The target is the toxin-activating lysine-acyltransferase of Xanthomonas.

Target sequence: MELPRLDALHRELGYAAFLNARISERATYPIGSLRAWVEPAILMRQARFVFDEAGQVIGYYTWAYLAHDIAERYIKKDILVLELAEWCEGNSLWIIDFVALSGAVMKVVRAFLSDMNGCADFNFLSRSRNGTVQRSMRVQGRRVTEVLNAY

Starting minibinder: MRRRRDEDEEEEEGEIYAAFAVDFVLQDDGVVEMEISRAELRGMIRFLRRFGFISDEAAEEYRRLADEVSDDPDEYVRVVLYLEDGELRLRVED

Here is the predicted structure of the unmutated complex.
């Protein structure tokens, strides 16, 4: 591994740790969750860190290109940790994580939408009203729909 | 035909804003504040009703409040999304 890439990896893991430690529910996650869910995204260059005007990191999002069978498991919440190759195995764009400091949510959302350039076709999991049920959502041409099954 | 041509697009963006903002509110028991157009607010309310985050009655009330807060269609409104007693609430401010 090249030294510049190793330095970038360490720096971006530091950003992720800083941000997660400042979000109360995420601060209780095992440190291994960064290795399982953030490090692969950084290694694949499928993580985007967002900064304010002063240069402070305020959020990030990660994505994967999932094959159909992996997306089905993801939708059904039958998640085992993704293997590195599974992060870019298919054609289905999934937003895996979306993190923002309190007060910075809309800045991070707007940066994300700008990066999508208005023509994105992507998927994500969304919580239900009670927060315990996740729904699979798709945005296609700015239209949000529910994806009930991966069939 | 008096509708600005980009209002449908703004309504669609409002739905996307809501989709992400709800997760932050529910996940972190947080407060999400935004300044958005009235068209974007309509889109947010539509998303929240459509996907069961608020009742039909609440959606109608929020639409009425949005129409009452500002008569100027070009003004942005401040919207606050939060939890109260375990229920998702929306407040519209000028």
């Amino acid at each position: 591994m090249e030294l510049p890439r190793l330095d970038a990896l360490h720096r971006e893991l530091g950003y992720a740790a800083f941000l997660n430690a400042r979000i109360s529910e995420r601060a209780t996650y095992p440190i291994g969750s960064l290795r399982a869910w953030v490090e692969p995204a950084i290694l694949m260059r499928q993580a985007r860190f967002v900064f304010d005007e002063a240069g402070q990191v305020i959020g990030y999002y990660t994505w994967a290109y999932l094959a159909h069978d992996i997306a089905e498991r993801y939708i059904k919440k039958d998640i085992l940790v993704l293997e590195l190759a599974e992060w870019c195995e298919g054609n289905s764009l999934w937003i895996i994580d979306f993190v923002a400091l309190s007060g910075a949510v809309m800045k991070v959302v707007r940066a994300f939408l700008s990066d999508m350039n208005g023509c994105a076709d992507f998927n994500f999991l969304s919580r239900s009203r009670n927060g315990t049920v996740q729904r699979s959502m798709r945005v296609q041409g700015r239209r949000v729909t529910e994806v009930l099954n991966a069939y | 035909m008096r509708r600005r041509r980009d209002e449908d697009e703004e309504e669609e963006e409002g739905e996307i804003y809501a989709a992400f903002a709800v997760d932050f509110v529910l996940q972190d028991d947080g407060v999400v504040e935004m300044e958005i157009s009235r068209a974007e607010l309509r889109g947010m309310i539509r998303f929240l009703r459509r996907f069961g985050f608020i009742s039909d009655e609440a959606a109608e009330e929020y639409r009425r409040l949005a129409d009452e807060v500002s008569d100027d269609p070009d003004e942005y409104v401040r919207v606050v999304l939060y939890l109260e007693d375990g229920e998702l609430r929306l407040r519209v401010e000028d």

All structures here are computer models, and the effects on binding are predicted from them, not measured.

## Mutant 1: E12D and E13S

In the binder's first helix, E12 and E13 both lie against target R142, and E13 forms a salt bridge with it. With both substitutions, predicted binding is essentially unchanged, so the starting sequence remains the working design. D12 pairs with target R143 and S13 hydrogen-bonds to R142, which may offset the lost bridge.

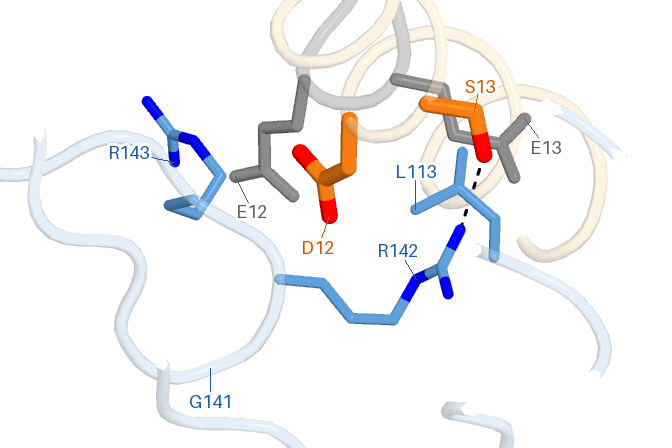
E12D and E13S near target R142 and R143, with old side chains in gray, new ones in orange and target residues in blue. Throughout, dashed lines are the polar contacts of just the one model drawn; the text goes by what most predictions agree on, which may be fewer bonds.

## Mutant 2: Y17A

Binder Y17, also in the first helix, rests on M106, V109 and L113 of a target helix. Alanine here is predicted to boost binding, and this becomes the working design. A17 reaches only M106, but binder F20 gains target F124 and binder E13 gains L113. The bulky ring may have kept the helix from settling.

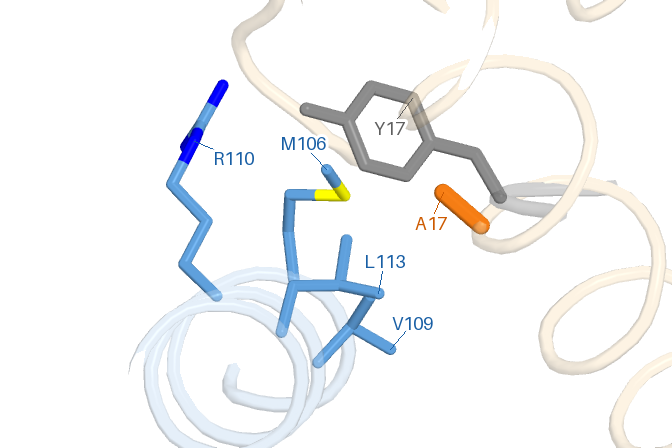
Y17A beside target M106, V109, R110 and L113.

## Mutant 3: E12Y and E40F

Binder E12 now forms a salt bridge with target R142, while E40, in the second helix, forms one with target R110. Making both aromatic gives a large predicted loss. The binder docks differently, with Y12 on target F98 and F40 on target M137. The charge pairs probably helped hold the earlier orientation.

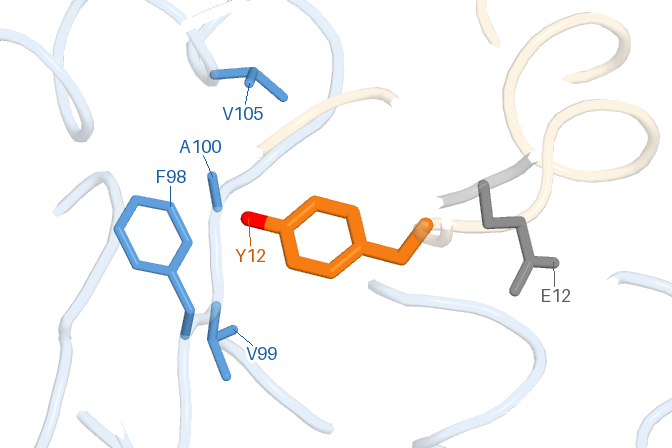
E12Y near target F98, V99, A100 and V105, with the old binder superimposed on the new pose.

## Mutant 4: E15D and E40S

These substitutions alter the salt bridges from binder E15, in the first helix, to target R143 and from binder E40 to target R110. The mutant is expected to be a weaker binder. It takes another pose, where D15 has no stable partner and S40 hydrogen-bonds to target E146. Losing the charge at 40 is a plausible cause, though the two effects cannot be separated.

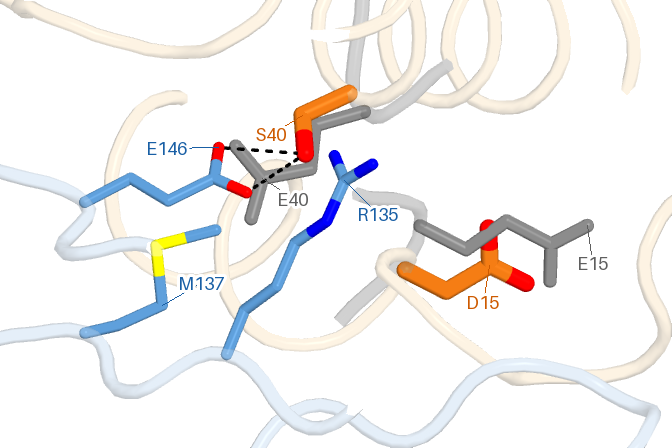
E40S and E15D with target R135, M137 and E146, the old binder overlaid on the new pose.

## Mutant 5: E15I

Here binder E15, the partner of target R143, changes alone. Isoleucine is predicted to diminish binding sharply. The pose shifts, I15 lies against target R142, and binder D8 and E11 replace E12 in pairing with that arginine. Binder F20 also loses target V109 and F124, suggesting that the acid at 15 helps position the whole helix.

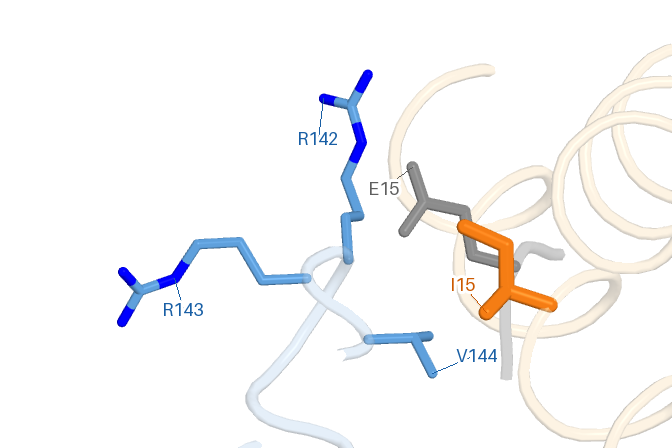
E15I beside target R142, R143 and V144.

## Mutant 6: E35S

Binder E35, in the first strand, makes a backbone hydrogen bond to target R110. With serine, predicted binding is reduced. That bond survives, while binder F47 and F51 trade target V147 for M137 and F20 loses target V109. The local contacts do not explain the result.

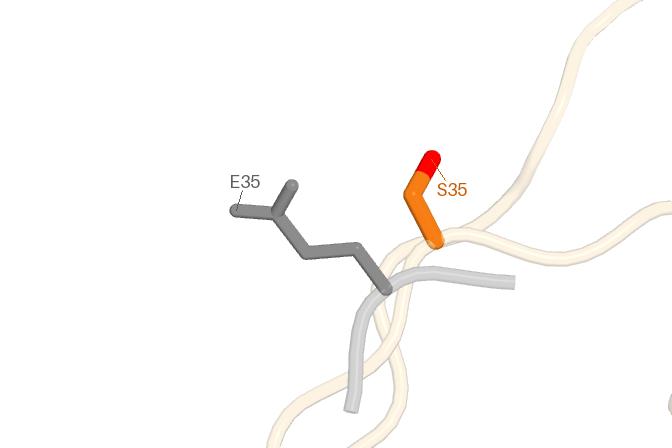
E35S, with no target residue near enough to be shown.

## Mutant 7: E12Q and E15Q

Binder E12 and E15 pair with target R142 and R143, and glutamine keeps their size while removing their charge. The outcome is a predicted loss. Q12 still lies against R142 and Q15 only grazes target V144. Both salt bridges are gone, so charge appears to matter here beyond shape.

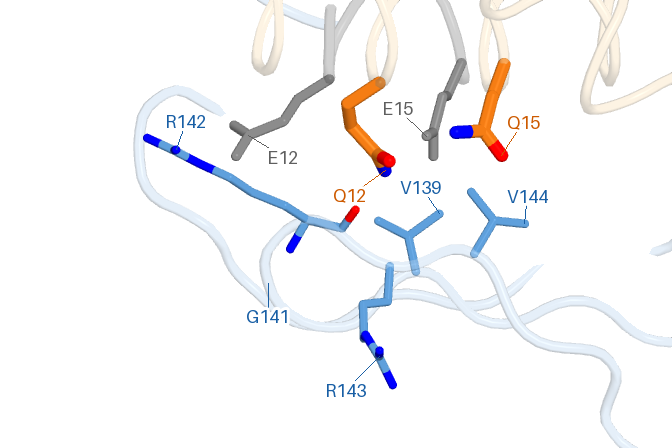
E12Q and E15Q near target R142, R143 and V144.

## Mutant 8: E40I and R46K

In the binder's second helix, E40 pairs with target R110, and R46 sits near the like charge of target R143. This mutant is expected to be a much weaker binder. I40 hardly reaches R110, and K46 makes no lasting contact. The broken salt bridge is the likelier cause, since the other mutants lacking E40 are also predicted losses, although each has a second substitution.

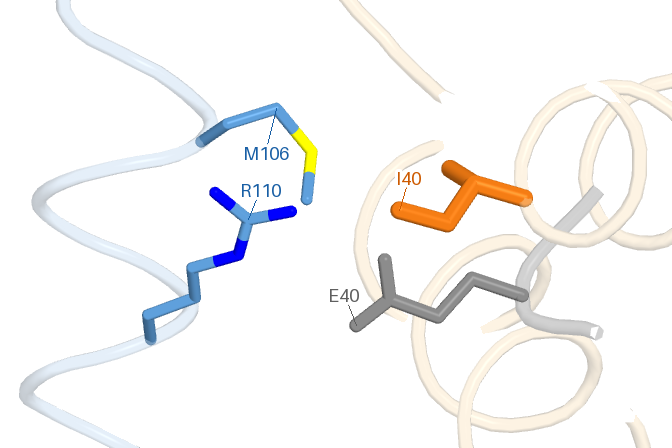
E40I beside target M106 and R110.

## Mutant 9: I16L and F53V

Binder I16, in the first helix, fits among target L113, F122, V139 and R142, while the loop residue F53 brushes target R135 and V147. Predicted binding is greatly reduced. L16 keeps L113 and V139 but loses F122 and R142, and V53 only skims R135. The pocket may need isoleucine's shape, but the smaller residue at 53 could also contribute.

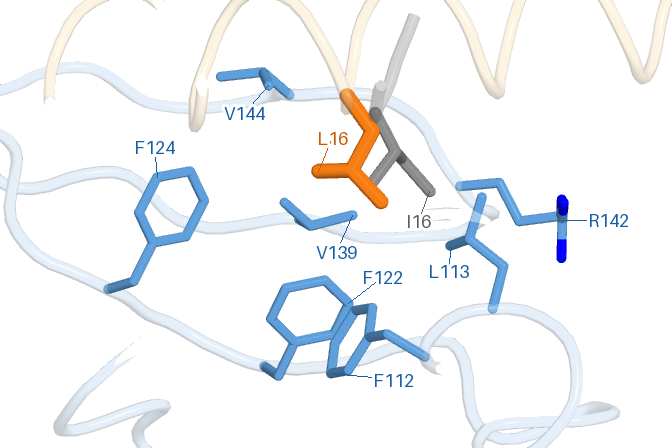
I16L among target L113, F122, V139 and R142.

## Mutant 10: E15D and F51H

Binder E15 pairs with target R143, and F51, in the second helix, covers target V144, E146 and V147. There is no clear predicted change, and the working design stays. D15 lies against R143 and hydrogen-bonds to the V144 backbone, while H51 keeps only V147. The shorter acid seems acceptable, which points toward E40S as the problem in mutant 4.

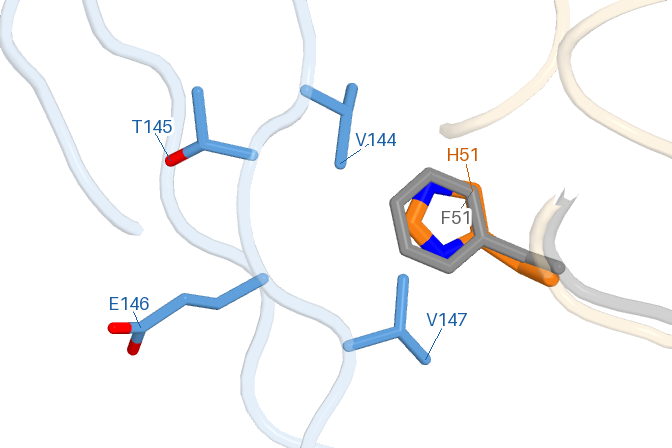
F51H beside target V144, T145, E146 and V147.

## Mutant 11: E12T

This substitution removes the acid that binder E12 offers to target R142. It is predicted to diminish binding. T12 touches R142 and hydrogen-bonds to its backbone, but a neutral hydroxyl apparently cannot replace the charge.

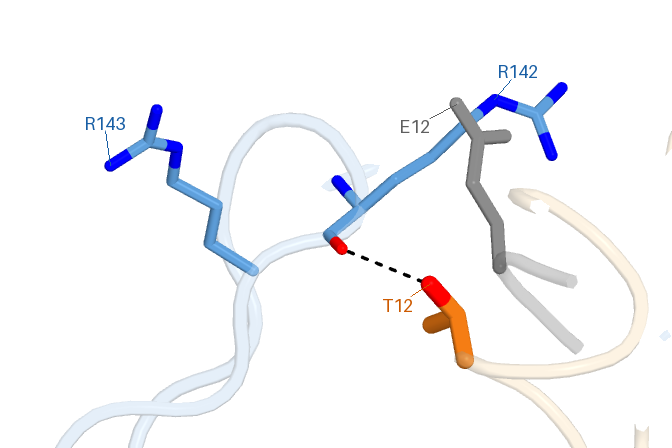
E12T near target R142 and R143.

## Mutant 12: A17M and F53Y

Binder A17 touches only target M106, and binder F53 sits at the fringe of target R135 and V147. Together the substitutions give a predicted gain, and both enter the working design. M17 reaches L113 as well as M106, and Y53 hydrogen-bonds to target Q134 and R135. Flexible methionine may fill space that suited the rigid Y17 poorly, while the new hydroxyl suits a polar edge. Either could account for the gain.

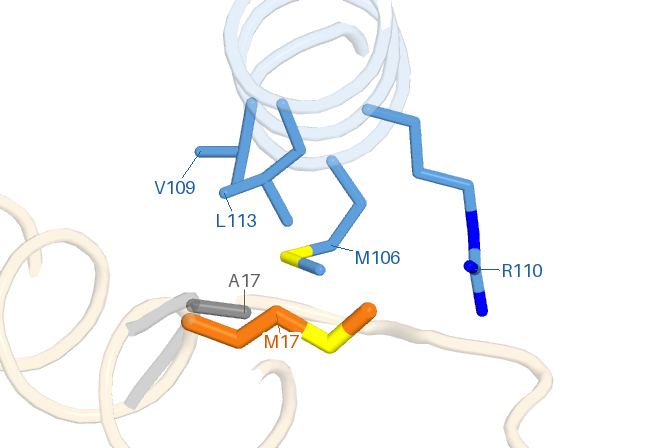
A17M beside target M106, V109, R110 and L113.

## Mutant 13: E12D and D29G

Binder E12 now simply lies against target R142, and the binder's loop residue D29 forms a salt bridge with target R129. Predicted binding is about the same, and neither substitution is kept. D12 pairs with R142, while G29 has no steady contact. Either the R129 bridge matters little or the new pair compensates for it.

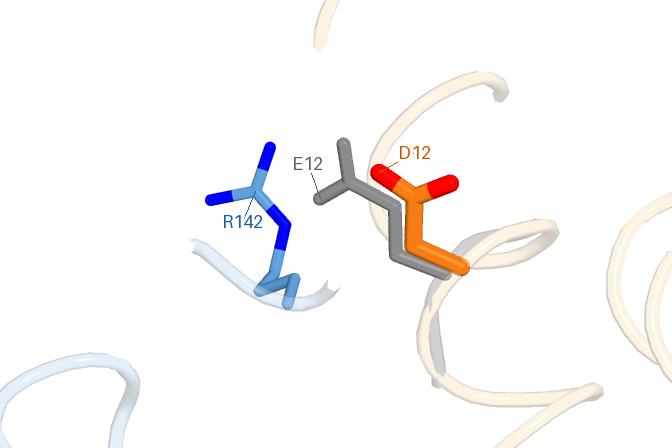
E12D beside target R142.

## Mutant 14: F24D

Binder F24, in the first helix, sits on target F98, A100 and V105. The aspartate mutant is expected to be a weaker binder. D24 retains only V105. A small charged group probably covers this nonpolar patch poorly and is costly to remove from water.

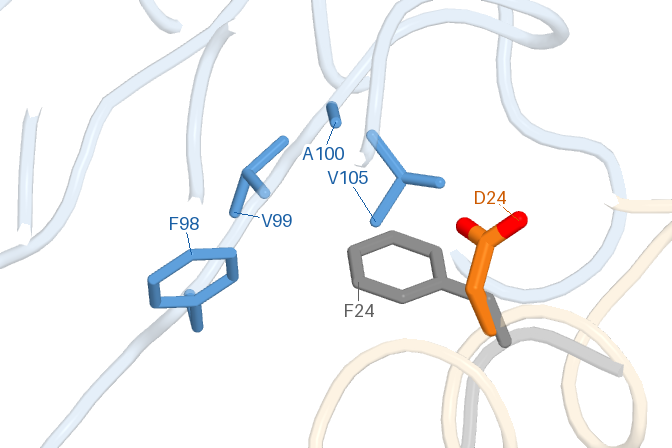
F24D near target F98, V99, A100 and V105.

## Mutant 15: F51M and Y76V

Binder F51 now rests on target R135, M137 and T145, with a backbone hydrogen bond to R135. Y76, in a binder loop, just reaches target R110. The substitutions leave predicted binding roughly level and are not carried forward. M51 keeps both interactions with R135, and V76 has no stable contact. Position 51 evidently tolerates a sizeable side chain without a ring.

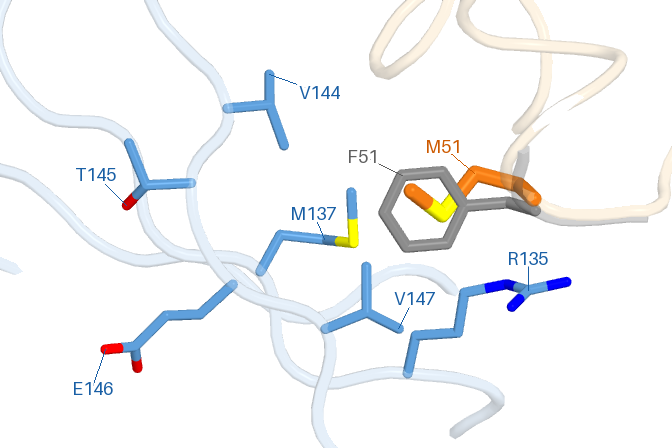
F51M beside target R135, M137 and T145.

## Mutant 16: L26Q and R50I

Binder L26, late in the first helix, lightly touches target R127 and R129. Binder R50, in the second helix, hydrogen-bonds to the backbone of target V144 despite the nearby positive R143. Predicted binding is reduced. Q26 makes only glancing contacts, and I50 has no steady partner. The lost hydrogen bond is a reasonable explanation, though R50I is not tested alone.

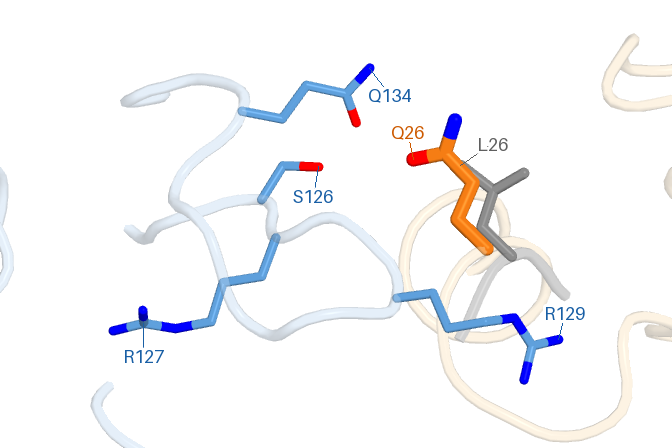
L26Q near target S126, R127, R129 and Q134.

## Mutant 17: L26E and E35P

Binder L26 makes slight contact with target R127 and R129, and binder E35 bonds through its backbone to target R110. The pair is predicted to boost binding, and this becomes the working design. E26 settles against R129, where a negative charge should be welcome. P35 keeps the backbone bond and adds contact with target M106, and binder Y76 now rests on R110. Proline may supply packing that serine could not, but neither substitution can take sole credit.

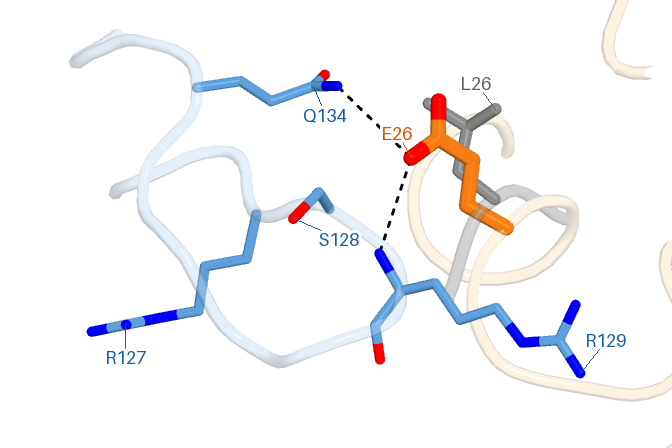
L26E near target R127, S128, R129 and Q134.

## Mutant 18: F51N

Binder F51 lies across target R135, M137, V144 and T145. Asparagine brings a predicted loss. N51 only brushes target V147. Since histidine and methionine are tolerated in paired mutants, asparagine is probably too small and polar to cover this surface.

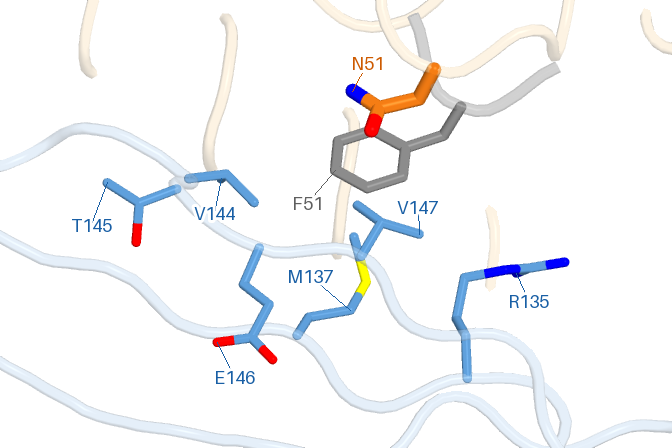
F51N near target R135, M137, V144, T145 and V147.

## What the target wants

The best design overall is mutant 17, which differs from the start by Y17M, L26E, E35P and F53Y and is expected to be a much stronger binder.

Final sequence: MRRRRDEDEEEEEGEIMAAFAVDFVEQDDGVVEMPISRAELRGMIRFLRRFGYISDEAAEEYRRLADEVSDDPDEYVRVVLYLEDGELRLRVED

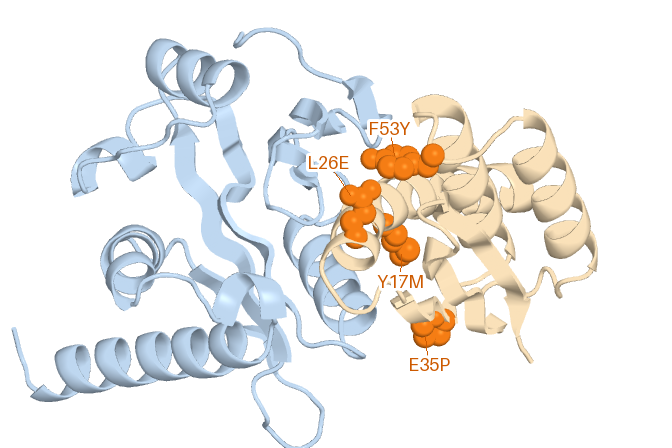
The final complex, with the target in pale blue, the binder in pale orange and side chains that differ from the start as orange spheres.

The predictions favor a nonpolar face on the binder's first helix. I16 fits against target L113 and V139, F20 against F98, F112, F122 and F124, and F24 against F98 through A100 and V105. At binder position 17, facing the target helix from M106 to L113, they favor alanine over tyrosine, and methionine when accompanied by Y53. The second helix adds F47 and F51 over target M137 and V144, with some latitude among larger side chains at 51. Binder D23, F20 and F47 are never varied, so the evidence for them is contacts alone, including D23's hydrogen bonds to target S126 and R127.

Around this core, the predictions favor acids facing the target's arginines: glutamate or aspartate at binder positions 12 and 15 near R142 and R143, and E40 opposite R110. E26 by target R129, P35 by M106, Y53 by R135 and R50 on the V144 backbone also appear favorable, on evidence from paired substitutions only.

The changes to avoid, by these predictions, are neutralizing 12, 15 or 40, putting aspartate at 24, serine at 35 or asparagine at 51, and combining I16L with F53V.